The binder covers a largely nonpolar surface of the bacterial competence protein TfoX, formed by several strands and the loops beside them. It is a 66-residue minibinder that lays its first helix across this surface and makes backbone hydrogen bonds to the target through its first strand.

Target sequence: MRDTSFKEYLAEQLAELENLQFRYMFGGWGIYTDSIFFGIISGGKLYFKTHTHTRENYEREGMRPFRPSAKQMLKNYYEVPPNILENPRELAKWAREAARQPVEVDKKIISR

Starting binder: SRREERPKLLRSIFYKGLYIAEENGLSNILVELISPDGTLDMEKINKVVVTLTSGKRIARFIILLN

Predicted starting complex, target first:
């Protein structure tokens, strides 16, 4: 219930992203833009994928890595700070950074 | 009940997939749920395919469910 209402709110906050998709993951949501996974909704919180050059911004705001359980940590996913979450322009900026592909060019087409 | 156990199992598969992606430097994940008759009924799902990608690298894992 809470994650579904929060997901609807996030769809509005992220409306400027292209081809935004939420995939239900049984207790949360995976978030994609242009088929690129960049975020997680779990427990009423939003987490974005981080990279070496963006992680510092999350840490500066006091955010910590996502822990789906007491024994599990996803070190590359951090909670989005509330002040960013509430600002659609900043949220979209951070989301695009989270979805940024490495400099390496992907030439392979993934078939269904 | 089995209905309660399946959602927890599927959620676990997703987060384990993300953990494996981190360990192997893979940035993208897709989880597909497969049933014999094509329905998305939780009790009928018998296969989960996890695809992890980054650039030219691809890893696939198939989990068979009882």
């Amino acid at each position: 219930m809470r994650d579904t209402s929060f997901k609807e709110y996030l769809a509005e906050q992220l409306a400027e992203l292209e081809n935004l998709q939420f995939r239900y993951m049984f207790g949360g949501w995976g978030i994609y833009t242009d088929s690129i996974f960049f975020g997680i909704i779990s427990g009423g919180k939003l987490y974005f994928k981080t990279h070496t050059h963006t992680r510092e911004n999350y840490e500066r705001e006091g955010m910590r890595p996502f822990r789906p359980s007491a024994k599990q940590m996803l070190k590359n996913y951090y909670e989005v700070p509330p002040n960013i979450l509430e600002n659609p322009r900043e949220l979209a900026k951070w989301a695009r950074e989270a979805a940024r592909q490495p400099v390496e060019v992907d030439k392979k087409i993934i078939s269904r | 009940s089995r209905r309660e156990e399946r959602p927890k199992l599927l959620r676990s598969i997703f987060y384990k997939g993300l953990y494996i992606a981190e360990e192997n430097g893979l940035s993208n994940i897709l989880v597909e749920l497969i049933s014999p008759d094509g329905t998305l009924d939780m009790e009928k799902i018998n296969k989960v395919v996890v695809t992890l990608t980054s650039g030219k690298r691809i890893a696939r894992f198939i989990i068979l469910l009882n």

All structures and binding effects described here come from computation, and none has been measured. Each trial makes one or more swaps in the template, meaning the best design so far, and is compared with it.

## Trial 1: R11W

Problem: What does R11W, in the binder's first helix, do?

Solution: Predicted binding is improved, and the swap enters the template. Arg11 rests against target Phe26 and hydrogen-bonds to its backbone. Trp11 bonds to the backbone of target Met25 and Phe26 and lies against Met25, Gly28 and Ile40. Its broad ring probably covers this nonpolar patch better than a flexible, charged chain.

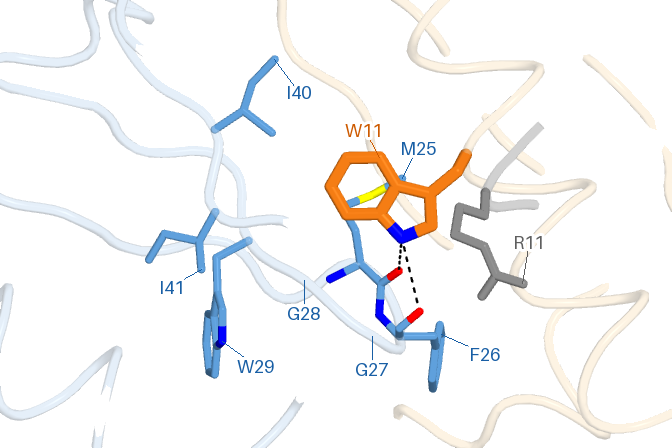
R11W, with the old side chain gray, the new one orange and target residues, including Met25, Phe26, Gly28 and Ile40, blue. Dashes in these pictures mark polar contacts in a single prediction; a bond that most other predictions lack is treated as absent in the text.

## Trial 2: E32F

Problem: How does the binder respond to E32F in its first strand?

Solution: Predicted affinity decreases sharply, so Glu32 stays. The glutamate only grazes target Arg23, and the variant cannot be placed reliably on the target. So faint a contact does not explain the loss.

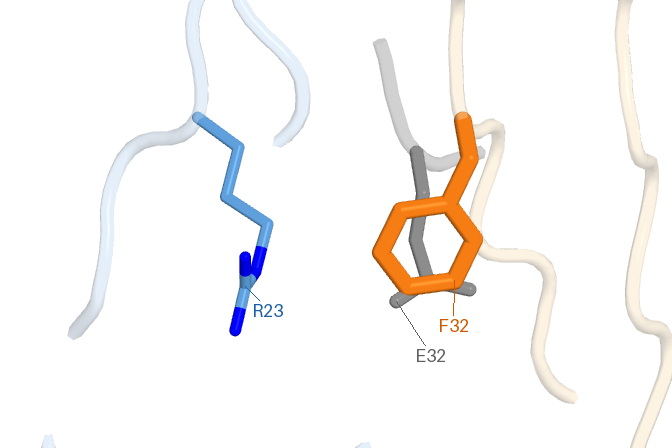
E32F beside target Arg23.

## Trial 3: V31L

Problem: What follows from V31L, which adds a carbon to a strand side chain?

Solution: The swap is expected to hurt greatly and is dropped. Binder Val31 sits against target Met25, whereas the leucine variant has no dependable binding geometry. Valine's compact, beta-branched shape favors strands and may fit a space that longer side chains do not.

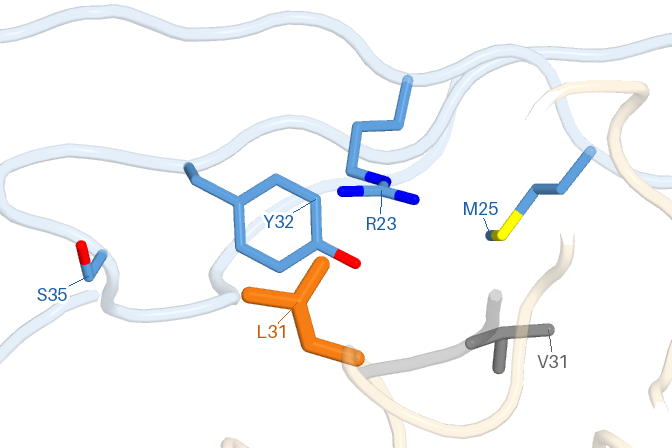
V31L with target Arg23, Met25, Tyr32 and Ser35.

## Trial 4: Strand and loop swaps

Problem: What happens when N28F, I29Y and L33N in the strand join M42V in a loop?

Solution: The variant is predicted to bind far more weakly, and the template stands. In the template, Asn28 hydrogen-bonds to the backbone of target Ser35 and Phe37, while Ile29 bonds through its backbone to target Tyr32 and touches Phe37. Binder Leu33 and Met42 both meet target Phe26. The variant's placement is uncertain. Disturbing so much of the interface may be the cause, but no single swap can be blamed.

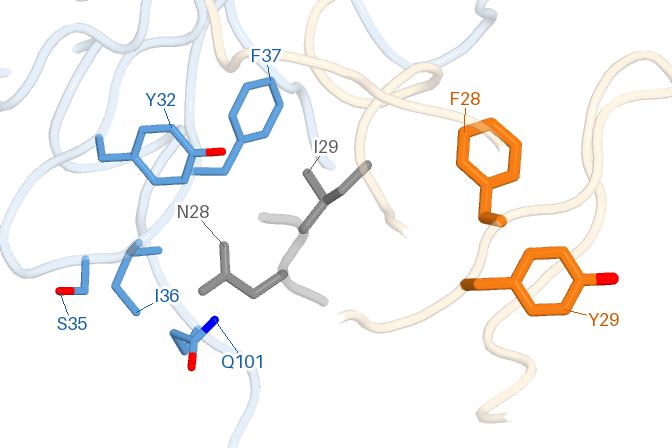
N28F and I29Y near target Tyr32, Ser35, Ile36 and Phe37.

## Trial 5: Helix, strand and loop swaps

Problem: How do Y15K in the helix, L30V in the strand, and L40I and D41Q in a loop fare together?

Solution: Predicted binding is reduced, and none is kept. Lys15 retains target Leu74 and bonds to the Met73 backbone, but gives up the tyrosine's contacts with Phe66 and Pro68. Val30 loses target Arg23, Ile40 loses target Phe26, and Gln41 makes no lasting contact. The whole binder also shifts, so lost packing is a plausible cause that cannot be traced to one position.

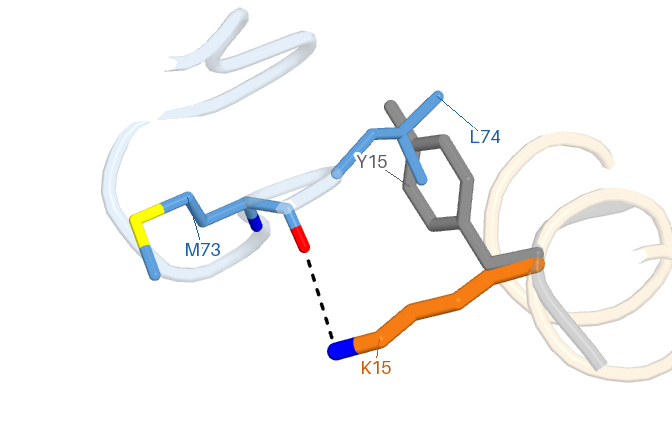
Y15K with target Met73 and Leu74.

## Trial 6: Y15Q

Problem: What is the effect of the helix swap Y15Q alone?

Solution: Predicted affinity decreases, so Tyr15 remains. Its ring spans target Phe66, Pro68 and Leu74, of which glutamine reaches only Pro68. Binder Trp11 also loses its hydrogen bonds to the target backbone. A slim, polar amide probably covers these loop residues less well than tyrosine.

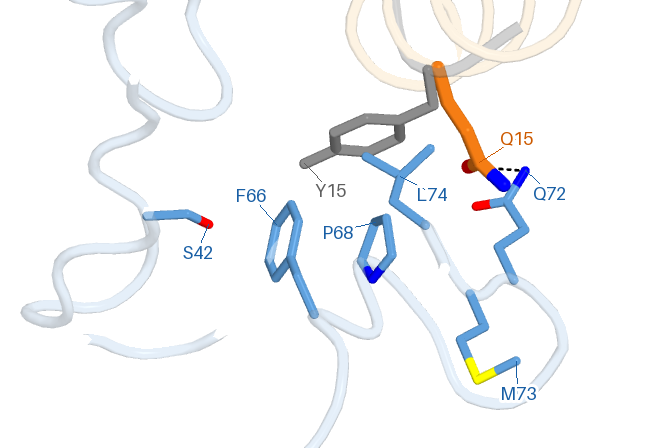
Y15Q facing target Phe66, Pro68 and Leu74.

## Trial 7: L33Y

Problem: What comes of L33Y in the strand?

Solution: This variant is predicted to bind much more tightly and becomes the template. Tyr33 touches the same target residues as leucine, Met25 and Phe26, but an aromatic ring may fit better against their sulfur atom and phenyl ring. Meanwhile, binder Trp11 trades its hydrogen bonds and its contact with target Ile40 for packing against Gly27, Ser42 and Phe66, which may also contribute.

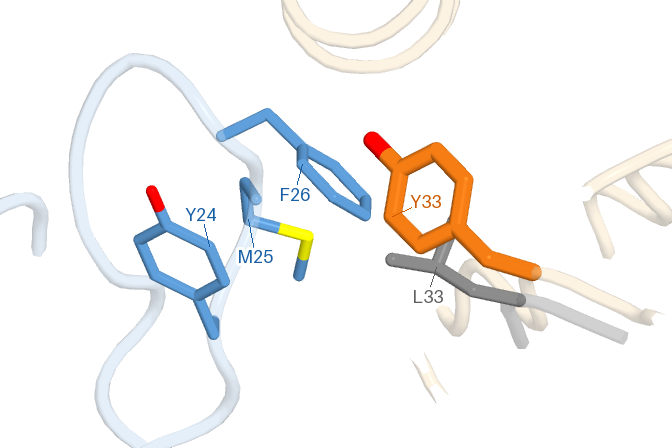
L33Y alongside target Tyr24, Met25 and Phe26.

## Trial 8: W11R

Problem: With Tyr33 in place, what does the reverse helix swap W11R do?

Solution: It is expected to hurt, and Trp11 is retained. Arginine bonds to the backbone of target Phe26 and touches Phe26 and Gly27, but lacks the ring's contacts with Met25, Gly28, Ser42 and Phe66. As in trial 1, broad coverage seems to matter here, perhaps because the target's glycines leave room for a flat ring.

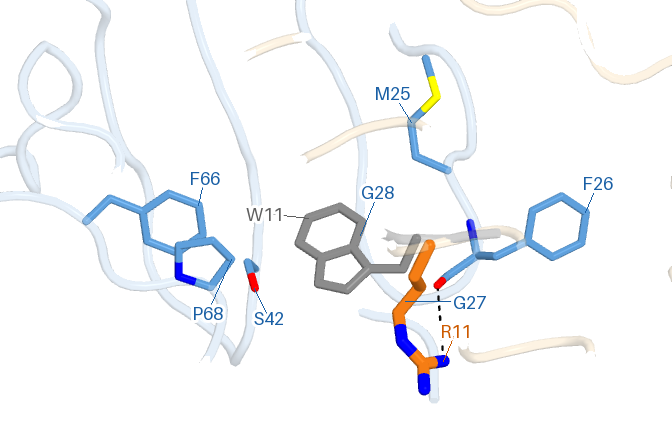
W11R among target Met25, Phe26, Gly27, Gly28, Ser42 and Phe66.

## Trial 9: Helix and loop swaps

Problem: What results from combining P7E and Y19G in the helix with L26F and G55P in loops?

Solution: Predicted affinity increases, and all four swaps are carried forward. Where Pro7 only brushes target Phe26, Glu7 forms a salt bridge with target Arg2. Gly19 gives up most of the tyrosine's contact with target Gln72 and Leu74. Binder Phe26 has no stable target partner, and Pro55 just reaches target Pro102. The new charge pair is an appealing explanation, but its effect is not isolated.

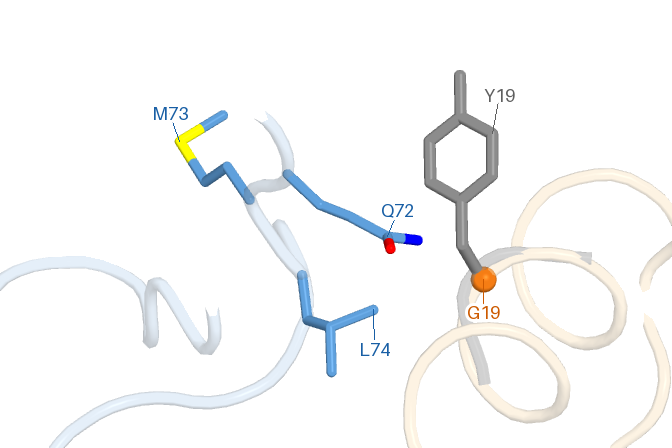
Y19G next to target Gln72, Met73 and Leu74.

## Trial 10: Positions 7, 11, 24 and 42

Problem: How do the helix swaps E7K, W11R and N24Y combine with M42P in a loop?

Solution: Predicted binding is essentially unchanged, and the template is kept. Lys7 exchanges the salt bridge for contact with target Phe26, and Arg11 again covers less than tryptophan. Binder Tyr24 has no steady partner, while Pro42 still meets target Phe26. Binder Tyr15 leaves target Ser69 and Gln72 for Met25, Ile40 and Phe66, which might offset the losses.

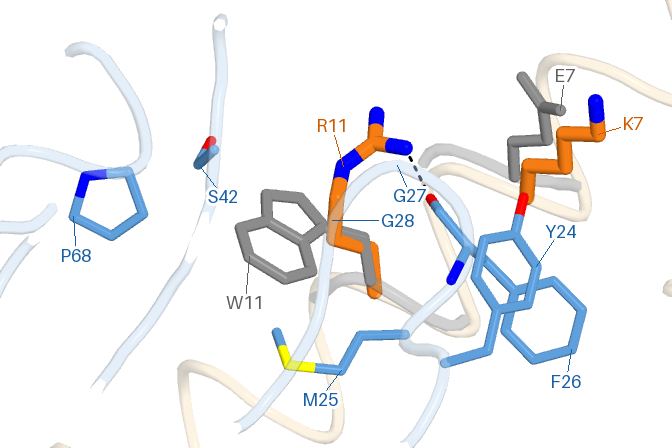
W11R and E7K with target Met25, Phe26, Gly27 and Gly28.

## Trial 11: V31E

Problem: What if V31E puts an acidic side chain in the strand?

Solution: Predicted binding is greatly reduced, so Val31 stays. The valine touches target Met25, and its backbone bonds to target Arg23. With glutamate, no trustworthy complex emerges despite that nearby positive charge. Together with V31L, this suggests a need for a side chain both compact and nonpolar.

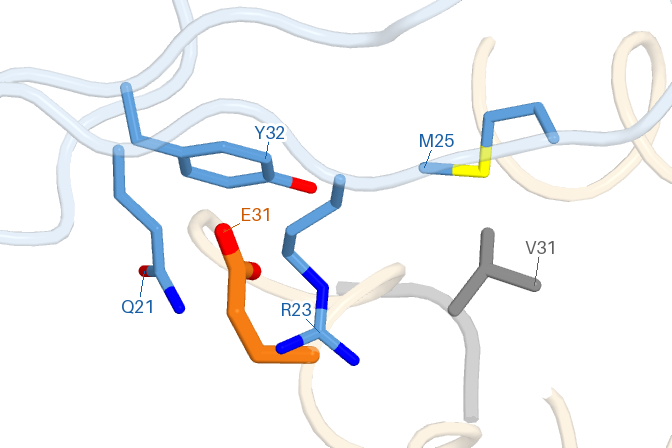
V31E near target Gln21, Arg23, Met25 and Tyr32.

## Trial 12: Positions 7, 15, 16 and 30

Problem: What do E7K, Y15F and K16I in the helix do alongside L30V in the strand?

Solution: The variant is predicted to bind more weakly and is set aside. Lys7 cannot form the salt bridge to target Arg2, and Val30 keeps only a trace of the contact with target Arg23. Phe15 meets target Phe66, Pro68 and Leu74 but leaves Ser69, and binder Leu18 loses target Ile40. Position 16 remains peripheral. The cost of removing the tyrosine hydroxyl, if any, cannot be separated from the rest.

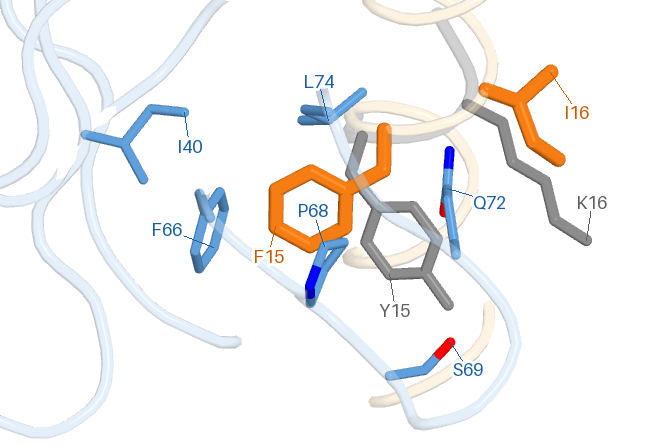
Y15F and K16I with target Phe66, Pro68, Ser69, Gln72 and Leu74.

## Trial 13: E22D

Problem: What happens when E22D shortens an acidic side chain in the helix?

Solution: Predicted affinity decreases steeply, and Glu22 is retained. Glutamate lies against target Leu74 and Asn76 and hydrogen-bonds to the backbone of Lys75 and Asn76. The aspartate variant has no reliable position on the target. Since the charge is the same, reach is probably what it lacks.

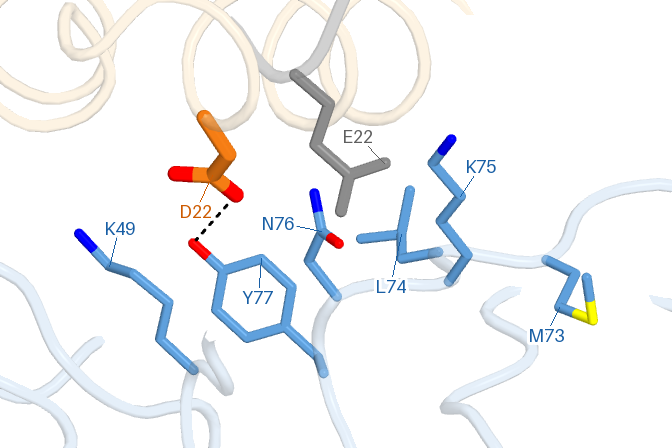
E22D beside target Leu74, Lys75 and Asn76.

## Trial 14: L40M

Problem: How does the loop swap L40M fare?

Solution: It is expected to make little difference and is not adopted. Both side chains contact target Tyr24 and Phe26, which suggests that these rings accept either nonpolar partner. Contacts gained elsewhere, such as binder Pro55 with target Pro102, bring no clear benefit.

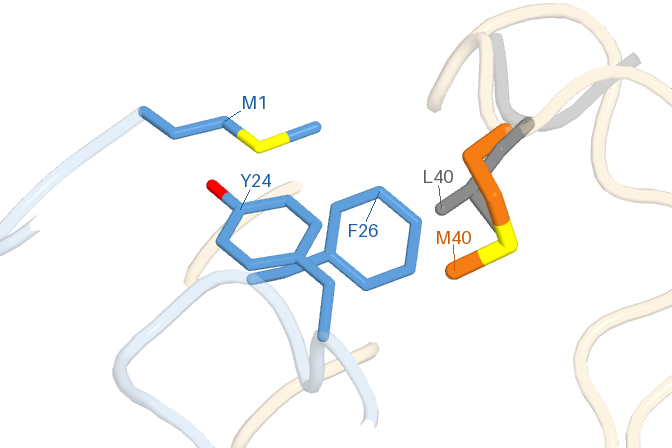
L40M with target Met1, Tyr24 and Phe26.

## Trial 15: L30W

Problem: What does L30W do by bringing a large ring to the strand?

Solution: Predicted binding is about the same, so Leu30 stays. Tryptophan keeps the contact with target Arg23 and adds Tyr32. There appears to be room for bulk here, but little reward for it.

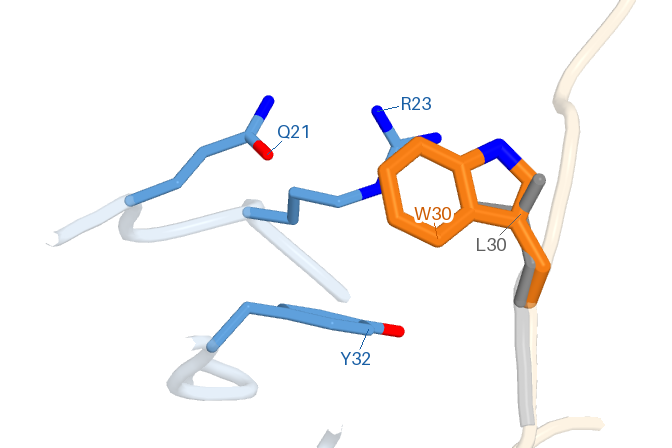
L30W near target Gln21, Arg23 and Tyr32.

## Trial 16: I29W

Problem: What about I29W at the neighboring strand position?

Solution: The variant is predicted to bind far more weakly, and Ile29 remains. Isoleucine rests against target Phe37 while its backbone bonds to target Tyr32. The tryptophan variant yields no convincing bound arrangement. Adjacent strand side chains point to opposite faces, so this one may have much less room than position 30.

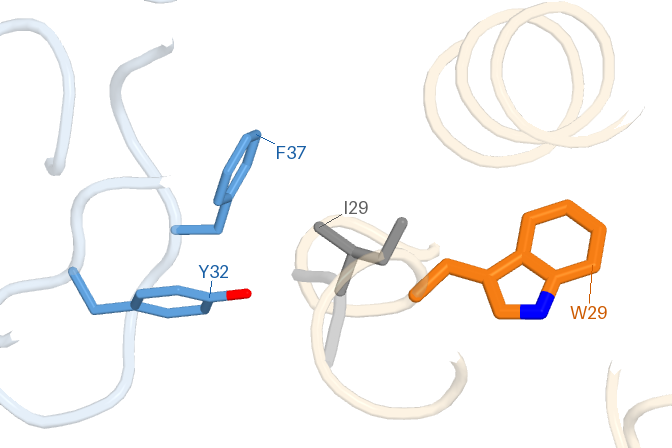
I29W with target Tyr32 and Phe37.

## What the target wants

The best design overall comes from trial 9 and carries P7E, R11W, Y19G, L26F, L33Y and G55P. Its predicted binding is far better than that of the starting binder, and its interface is modelled with confidence.

Final binder: SRREEREKLLWSIFYKGLGIAEENGFSNILVEYISPDGTLDMEKINKVVVTLTSPKRIARFIILLN

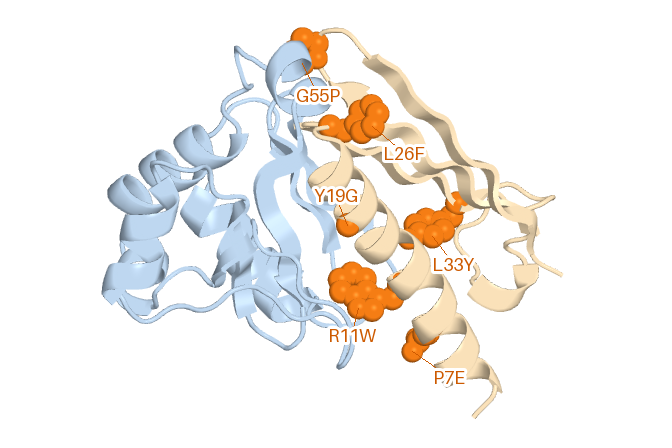
The final complex, with the target pale blue, the binder pale orange and side chains that differ from the start shown as orange spheres.

On the binder's helix, the predictions favor tryptophan at position 11, over target Met25, Gly27 and Gly28, and tyrosine at 15, against target Pro68. They also favor glutamate at 22, long enough to reach the backbone of target Lys75 and Asn76. Binder Phe14 and Leu18 cover target Phe37 and Ile40, though no trial varies them. Glu7 pairs with target Arg2, but is supported only as part of a group of swaps.

On the strand, the predictions favor beta-branched, nonpolar Ile29 and Val31, whose backbones bond to the target, and aromatic Tyr33 against target Met25 and Phe26. Binder position 30 accepts leucine or tryptophan, and loop position 40 accepts leucine or methionine.

The changes to avoid, by these predictions, are a bulky ring at 29, a longer or charged side chain at 31, a shorter one at 22, and flexible polar chains in place of the rings at 11 and 15. Phenylalanine at 32 is also strongly disfavored, even though Glu32 has almost no contact with the target.